The starting design is an antibody Fv set against phosphoribosylpyrophosphate synthetase from Flavobacteriales, whose sequence here may represent just one domain. All structures and effects on binding described here come from prediction, and none from a laboratory measurement.

Target: METQNFETLSEAINNLTQKGYTDNFVAEDTCIKALYAKKEYQPEDLKVDGFYRFEGMTNPSDQSKLFAISTNDGIKGTLTMSYSANHSQNIELIKQLK

Starting design: VH: QVQLVESGGVVVQPGGSLRLSCAASGFTFSSSIMHWVRQAPGKGLEWVSLIYTDGSSSHYSDSVKGRFTISRDNSKNSLYLQMNSLRTEDTALYYCAKQSSNYESSTAIDAWGQGTLVTVSS VL: QSVLTQPPSASGTPGQRVTISCSGSSAKVFFELLNWYQHLPGTAPKLLIYSNNKRPSGVPDRFSGSKSGTSASLAISGLQSEDEADYYCAAEDEIFEYVFGGGTKLTVL

Folding the sequences together gives this model.
């Protein structure tokens, strides 16, 4: 798994987009969905190609994490988690990613 | 000087409930993510739970999820742990712990209380 | 099985250098901000090293941390009898949950 130091979330997303990570993944109640491809996946069908941590400027609760994800059928995209929006991602599915 | 003082640890029967408290002083409580960490007799440190600075979100270890609830009252500089459906394996010394609000040490726990002992026994 | 793996024990004699390892078993590089804690029995745990290799104020410079890939080490040089303690590595994982290693009991012979 690749770990690069990006200064900002925007820089990381831009870099990953240039590398073909153009979809947006969301961990829903029972599946992880690729929003642009409109496909649903289970965690075992996904691979984490990269993981990045970003710290808030003034508050540790402003931290975010970015996953670069690829699927067994060729879709690549990103999933973003933050403290302020963590209830929008199903963390039990995220914990199963490898 | 940072101080964290836990209280509420007692002997309790399996299936019972107990609420722990932690009184904080010497820092801006509302700016720090707070943790509970426990140590069972003869075992290592085990993370239990954390709560955001404003109380808006919390996380739990799998071992306590669904049974324990972390909460905070920033107006009283107090952290709480509500423990329900207690089991003998919950027997431990429970520490209140402060995560650093310093950017360079943003995941470090930089202050700890002395702990309060919970014994779950029939 | 554990996300952070430490040897259960380590030992040395006064004046020696001792290292304690910490390795990830399945983590996706959450070692990026690895912290070390010293726990003397009967006292509160104490932050020893943060962010892989930085020392908080008041921690002697004979304690140092390092990280390479999915493996990390705490080194204690000039070992002293008061260094006899339990040592834990810890990190925040990919879903903002905290994880401790199993701990290493250091004995000073």
């Amino acid at each position: 798994m690749e770990t690069q130091n990006f200064e900002t979330l925007s820089e990381a997303i831009n870099n990953l987009t240039q590398k073909g990570y153009t979809d947006n993944f969301v961990a829903e109640d029972t599946c992880i969905k690729a929003l642009y491809a409109k496909k649903e996946y289970q965690p075992e069908d996904l691979k984490v190609d990269g993981f990045y941590r970003f710290e808030g400027m003034t508050n540790p609760s402003d931290q975010s994490k970015l996953f670069a994800i690829s699927t067994n059928d060729g879709i690549k995209g990103t999933l973003t988690m933050s403290y302020s929006a963590n209830h929008s991602q199903n963390i039990e599915l995220i914990k199963q990613l490898k | 000087q940072v101080q964290l003082v836990e209280s509420g640890g007692v002997v309790v029967q399996p299936g019972g409930s107990l609420r722990l408290s932690c009184a904080a002083s010497g820092f801006t409580f509302s700016s720090s993510i707070m943790h509970w960490v426990r140590q069972a007799p003869g075992k290592g440190l085990e993370w239990v739970s954390l709560i955001y600075t404003d109380g808006s979100s919390s996380h739990y270890s799998d071992s306590v999820k669904g049974r324990f609830t972390i909460s905070r009252d920033n107006s009283k500089n107090s952290l709480y742990l509500q423990m329900n459906s207690l089991r003998t394996e919950d027997t431990a010394l429970y520490y209140c712990a402060k995560q650093s609000s310093n950017y360079e040490s943003s995941t470090a726990i930089d202050a700890w209380g002395q702990g309060t002992l919970v014994t779950v026994s029939s | 099985q554990s996300v952070l793996t430490q040897p259960p024990s380590a030992s040395g004699t006064p004046g020696q250098r001792v290292t304690i390892s910490c390795s990830g078993s399945s983590a996706k590089v959450f070692f990026e901000l690895l912290n070390w804690y010293q726990h003397l029995p009967g006292t509160a745990p104490k932050l020893l090293i943060y962010s892989n290799n930085k020392r908080p104020s008041g921690v002697p410079d004979r304690f140092s941390g390092s990280k390479s890939g999915t493996s990390a080490s705490l080194a204690i040089s000039g070992l002293q009898s008061e260094d006899e303690a339990d040592y834990y590595c810890a990190a925040e994982d990919e879903i903002f949950e905290y994880v401790f290693g199993g701990g290493t009991k250091l004995t000073v012979l």

Residues are numbered sequentially along each chain, not by an antibody numbering scheme. Light CDR3 lies across the target's strands and a helix: light Ile95 packs against target Met81, Ile91, Ile94 and Lys95, light Phe96 covers target Gln63 to Lys65 and Met81 to Tyr83, and light Glu92 forms salt bridges with target Arg53 and Lys65. The heavy chain mainly meets loops. Heavy Ile33 and Tyr52 rest on target Tyr83, heavy Ser57 and His59 hydrogen-bond to target Asn86, and heavy Tyr103 and Ser106 engage target Glu55. Each variant is built on the best design so far, the incumbent, and compared with it.

Heavy S57K replaces the CDR2 serine that hydrogen-bonds to target Asn86. The mutation is predicted to be harmful, and the starting design stays. The variant has no reliable modelled pose, so the lysine's contacts are unknown. A long, charged side chain probably cannot reproduce a bond made by a short hydroxyl at close range.

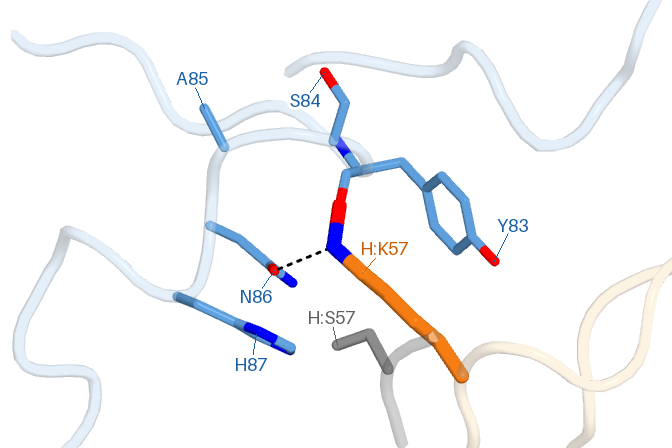
Heavy S57K beside target Tyr83 to His87, with the old side chain in gray, the new one in orange and target residues in blue. The close-ups each come from a single predicted structure, whose polar contacts are dashed; the discussion ignores those that don't recur across predictions.

Light L33F alters a CDR1 leucine that packs against target Arg53. The prediction is again harmful, and the mutation is dropped. The complex cannot be placed with confidence. Aromatic rings often stack well on arginine, but this space may suit a branched leucine better than a larger, rigid ring.

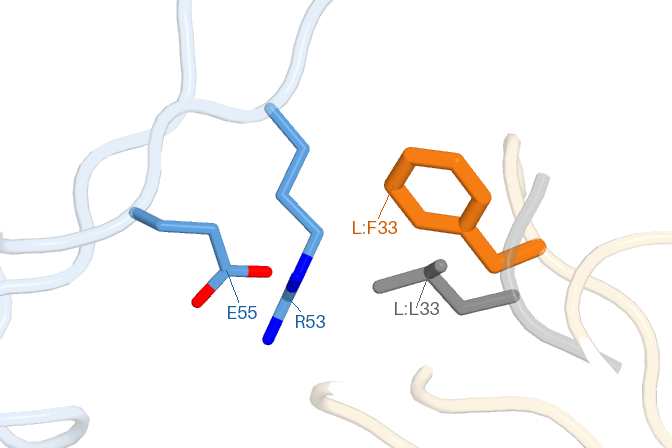
Light L33F with target Arg53 and Glu55.

Light E97W changes a CDR3 glutamate that only grazes target Ile91 and Lys95. It is predicted to be harmless, with no real gain, so the incumbent stands. The tryptophan packs on target Lys95. That new surface may simply offset the loss of a negative charge near the lysine.

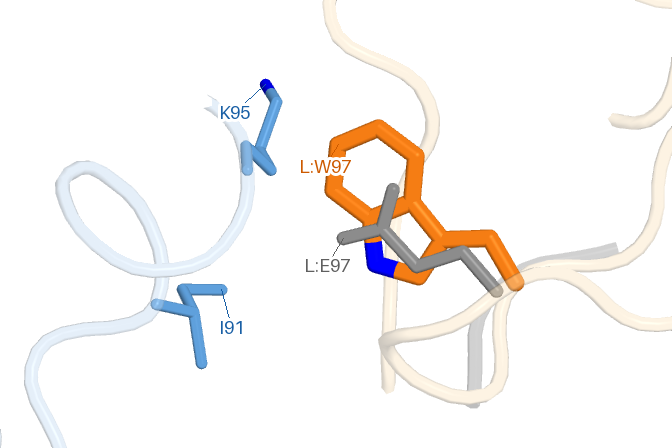
Light E97W with target Ile91 and Lys95.

Light Glu94 lies against target Phe51 and Phe67, and the next variant is light E94L. The predicted effect is neutral, and glutamate is kept. Leucine packs on the same rings and makes a backbone hydrogen bond to target Lys65, while light Phe30 comes to rest on target Arg53. The aliphatic part of glutamate may already supply the packing these rings need.

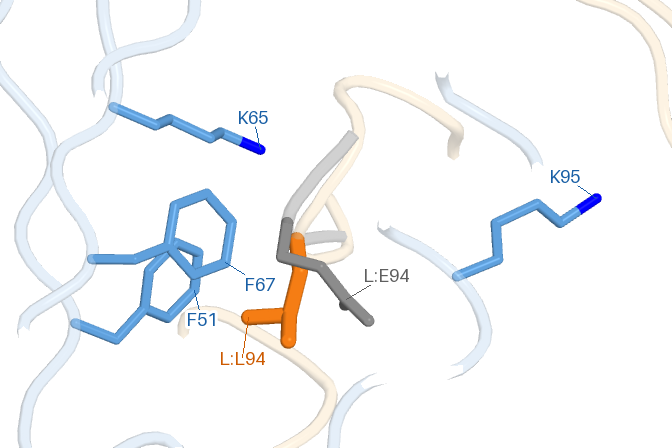
Light E94L with target Phe51, Lys65, Phe67 and Lys95.

In heavy CDR3, S101Y enlarges a serine that just brushes target Pro60. This too comes out harmless in prediction and is not adopted. The tyrosine packs on the proline, usually a favorable pairing, but the contact may be too peripheral to matter.

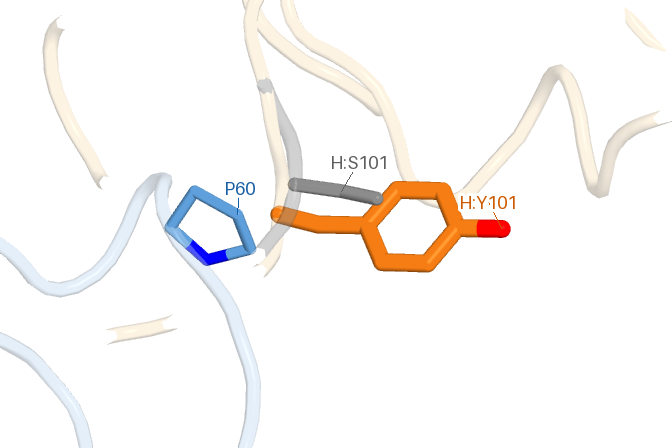
Heavy S101Y with target Pro60.

Heavy S100L changes the neighboring serine, also in only faint contact with target Pro60. Here the computed effect is harmful, and the variant is set aside. No dependable pose emerges. Since the serine does so little to the target directly, its likelier role is in shaping CDR3, which leucine could disturb.

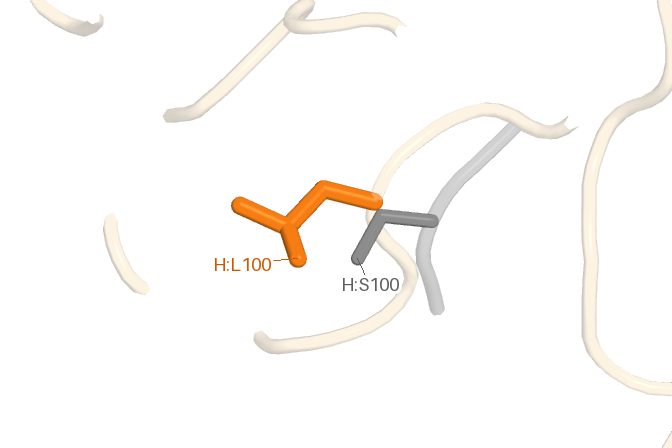
Heavy S100L, with no target residue near enough to draw.

Light E32T shortens a CDR1 glutamate that lightly touches target Thr3 and Arg53. The change is predicted to be harmful, so glutamate remains. The model settles on no clear arrangement. One plausible cost is the loss of a negative charge near the basic target strands; another is the effect of a beta-branched residue on the loop.

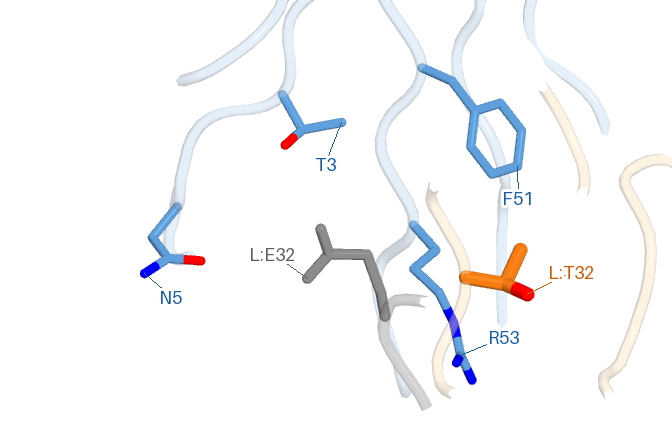
Light E32T with target Thr3, Asn5, Phe51 and Arg53.

Heavy S58T adds a methyl group to a CDR2 serine with no consistent target contact. It is predicted to be helpful and becomes the incumbent. Threonine makes no consistent contact either. Elsewhere, heavy Tyr103 gains hydrogen bonds to the backbone of target Gly56 and Met57, and light Glu92 loses its hydrogen bond to target Tyr83. Threonine favors strand conformations and might steady CDR2, but the contacts do not explain how the effect travels.

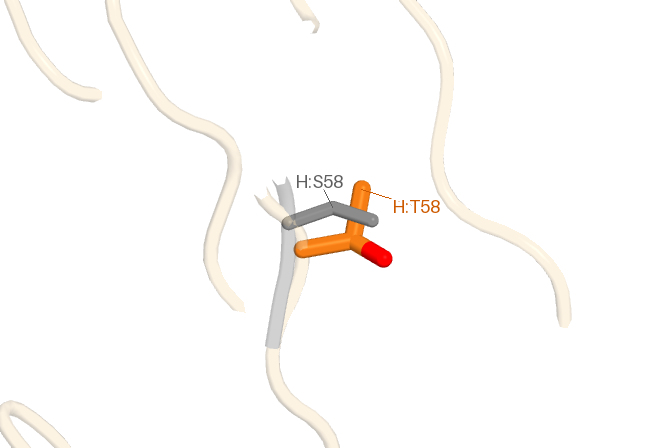
Heavy S58T, with no target residue within drawing range.

Light E92Q removes the charge from the glutamate that forms salt bridges with target Arg53 and Lys65. The prediction is helpful, and the mutation is carried forward with heavy S58T. Glutamine hydrogen-bonds to target Lys65 and Tyr83. Heavy Ser106 gives up a hydrogen bond to target Arg53 and now bonds to target Gln63 through both backbone and side chain. A neutral amide may be cheaper to bury than a carboxylate, and it can donate as well as accept hydrogen bonds.

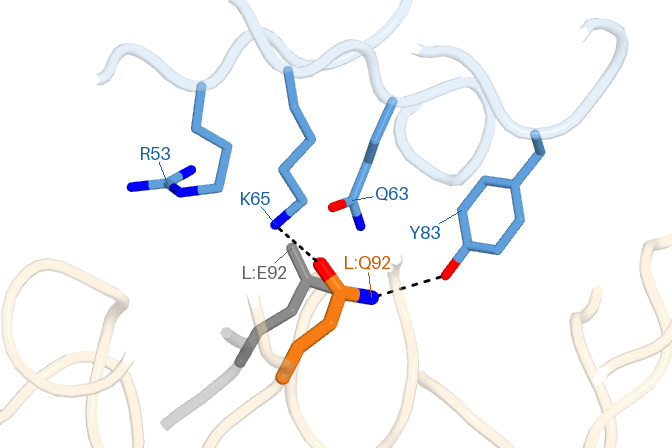
Light E92Q with target Arg53, Gln63, Lys65 and Tyr83.

Heavy I33V/S101P trims the isoleucine that packs on target Ser61 and Tyr83 and puts proline in place of the serine skimming target Asn59 to Ser61. Together they are predicted to be very harmful, and neither is kept. There is no trustworthy pose to inspect. Valine could leave a gap beside target Tyr83, and proline could distort CDR3. The earlier tolerance of tyrosine at heavy 101 says little about proline, so blame cannot be assigned.

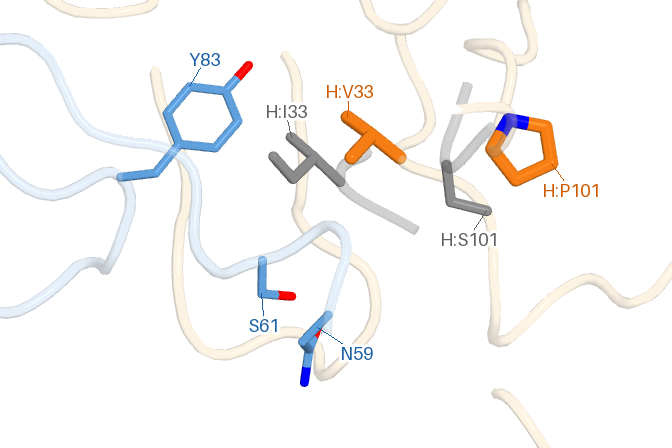
Heavy I33V/S101P with target Asn59, Ser61 and Tyr83.

Heavy Y52W/light Q92V changes residues that both meet target Tyr83: heavy Tyr52 packs on it and hydrogen-bonds to target Asp62, while light Gln92 hydrogen-bonds to it and to target Lys65. A strongly harmful prediction leaves the incumbent in place. The binder's position becomes uncertain. Tryptophan may crowd the site, and valine has no polar group to offer, but either or both could be responsible.

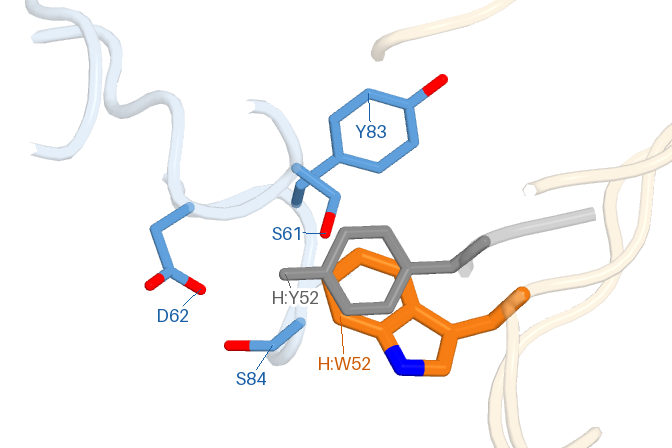
Heavy Y52W with target Ser61, Asp62, Tyr83 and Ser84.

Heavy S100G removes the side chain of a serine that now just reaches target Ser61. It is predicted to be harmful and is discarded. Glycine keeps that marginal contact, but heavy Ser31 loses its backbone hydrogen bond to target Asn59. With both a larger and a smaller residue faring worse, serine seems to support the local loop geometry, fitting where leucine is bulky and glycine too flexible.

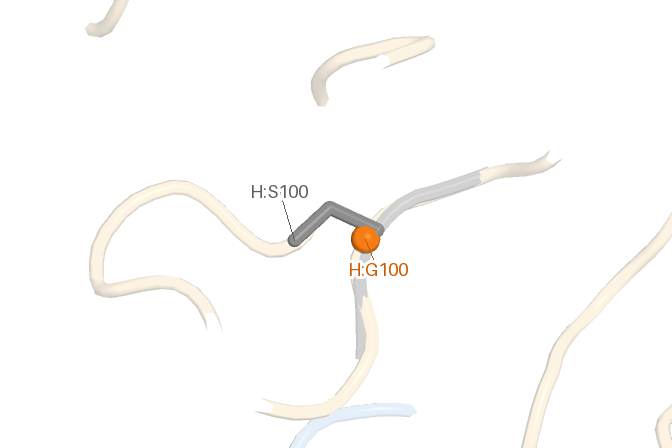
Heavy S100G, drawn without target residues because none is close enough.

Heavy Y52F/S57T makes conservative changes in CDR2. Heavy Tyr52 bonds to target Asp62 and packs on target Tyr83, and heavy Ser57 hydrogen-bonds to target Asn86 and the backbone of target Tyr83. The pair proves very harmful in prediction, and the incumbent holds. No pose is well supported. Phenylalanine lacks the hydroxyl, and threonine's methyl may obstruct a close approach to the target backbone; this variant cannot separate the two.

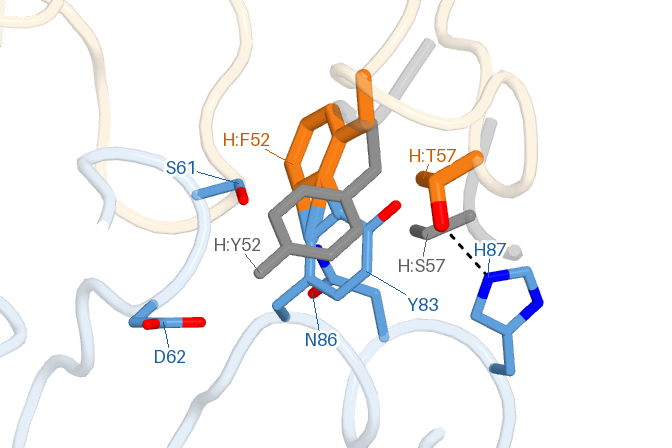
Heavy Y52F/S57T with target Ser61, Asp62, Tyr83, Asn86 and His87.

Heavy L50G removes a CDR2 leucine side chain that makes only glancing contact with target Tyr83. The computed outcome is helpful, and this variant takes over as incumbent. Glycine itself hardly meets the target, but heavy Tyr52 now packs on target Asp62, heavy Ser57 on target Ser84, and heavy His59 on target Tyr83. The backbone bond from heavy Ser106 to target Gln63 disappears, as do hydrogen bonds from light Gln92 and the light Asp93 backbone to target Lys65. Removing bulk probably lets CDR2 settle closer around target Tyr83, which appears to outweigh those losses.

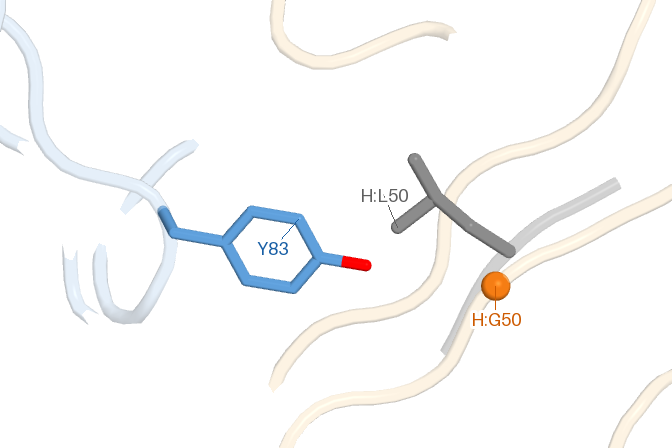
Heavy L50G with target Tyr83.

Heavy S57D/light F31H replaces the serine that bonds to target Asn86 and the Tyr83 backbone and packs on target Ser84, along with a phenylalanine lying on target Thr3 and Phe51. The combination is predicted to be severely harmful and is rejected. Histidine keeps the phenylalanine's partners, whereas aspartate only packs on target Tyr83. Light Lys28 gains packing on target Met1, but heavy Thr107 comes off target Gln63 and light Gln92 off target Tyr83. The lost serine bonds are the likelier cause, in keeping with heavy S57K, though histidine may contribute.

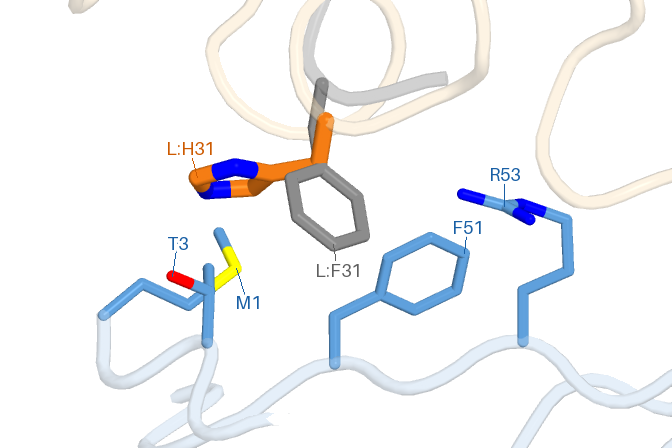
Light F31H with target Met1, Thr3, Phe51 and Arg53.

Heavy S56A/light I95V changes a serine at the fringe of target Ser84 and His87 and an isoleucine now packed against target Ile91, Ile94 and Lys95. Prediction finds the pair helpful, and both join the incumbent. Alanine has no persistent target contact. Valine keeps the isoleucine's partners and also reaches target Met81, while heavy Tyr52 loses its hydrogen bond to target Asp62. The smaller side chain may seat better in this hydrophobic patch, but neither mutation is tested alone, so the credit stays with the pair.

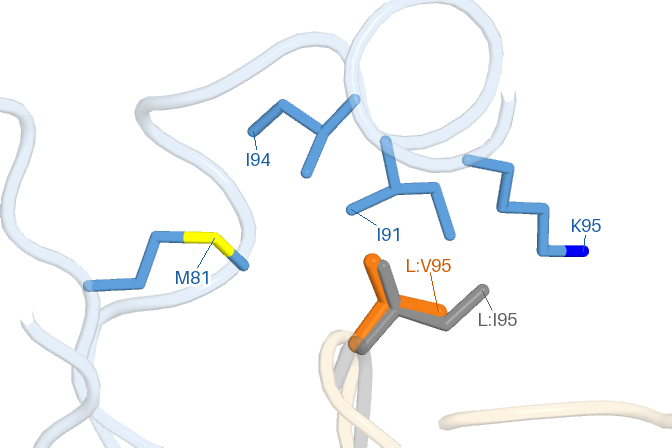
Light I95V with target Met81, Ile91, Ile94 and Lys95.

Heavy S106R replaces a CDR3 serine that hydrogen-bonds to target Glu55, Gln63 and the Pro60 backbone and packs on target Pro60 and Ser61. It is predicted to be very harmful, and serine stays. Arginine packs on target Glu55 and Pro60 and forms a salt bridge with Glu55, but brings its charge close to target Arg53. Heavy Tyr52 gains packing on target Ser61, and light Lys28 and Phe31 on target Phe51. Backbone bonds from heavy Ser31 to target Asn59 and from heavy Glu104 to target Glu55 are lost, as is light Phe96's packing on target Asn86. The salt bridge apparently cannot pay for the repulsion and the broken hydrogen-bond network.

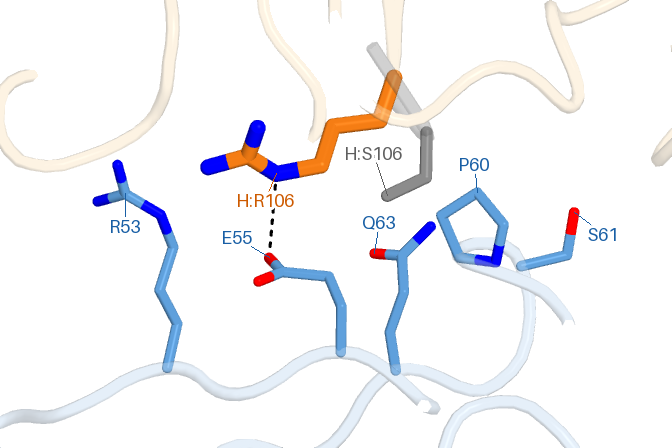
Heavy S106R with target Arg53, Glu55, Pro60, Ser61 and Gln63.

The best design overall carries heavy L50G/S56A/S58T and light E92Q/I95V. It is predicted to be far better than the start, and its interface is modelled with confidence.

Final design: VH: QVQLVESGGVVVQPGGSLRLSCAASGFTFSSSIMHWVRQAPGKGLEWVSGIYTDGASTHYSDSVKGRFTISRDNSKNSLYLQMNSLRTEDTALYYCAKQSSNYESSTAIDAWGQGTLVTVSS VL: QSVLTQPPSASGTPGQRVTISCSGSSAKVFFELLNWYQHLPGTAPKLLIYSNNKRPSGVPDRFSGSKSGTSASLAISGLQSEDEADYYCAAQDEVFEYVFGGGTKLTVL

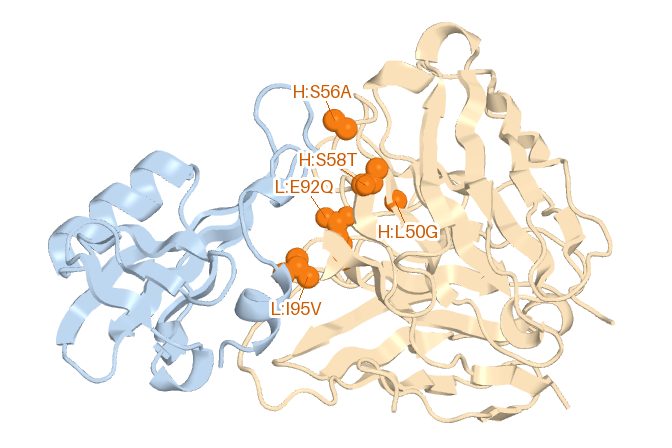
The whole final complex, with the target pale blue, the binder pale orange and side chains that differ from the start as orange spheres.

For this target, the predictions favor a close fit around Tyr83, provided by heavy Ile33, Tyr52 and His59 and light Gln92 and Phe96, with glycine leaving room at heavy 50 and threonine at heavy 58. Light 92 does better as a neutral amide than as an acid. The hydrophobic patch of target Met81, Ile91 and Ile94 suits a compact aliphatic residue at light 95, with valine favored in company with heavy Ala56. The target loop from Glu55 to Gln63 calls for hydrogen bonds from heavy Tyr103, a small hydroxyl at heavy 106, and the heavy Ser31 and Glu104 backbones. Serine is also preferred at heavy 57, against the target Tyr83 backbone, and at heavy 100. On the target's strands, the predictions favor light Leu33 on Arg53 and light Glu32, which ends up in a salt bridge with Lys65.

The things to avoid are long positive side chains at heavy 57 and 106, an aromatic ring at light 33, and leucine or glycine at heavy 100. Heavy 33 and 52 and light 31 deserve caution, although they are changed only in pairs. Larger or more hydrophobic residues at light 94, light 97 and heavy 101 are tolerated but bring no predicted gain.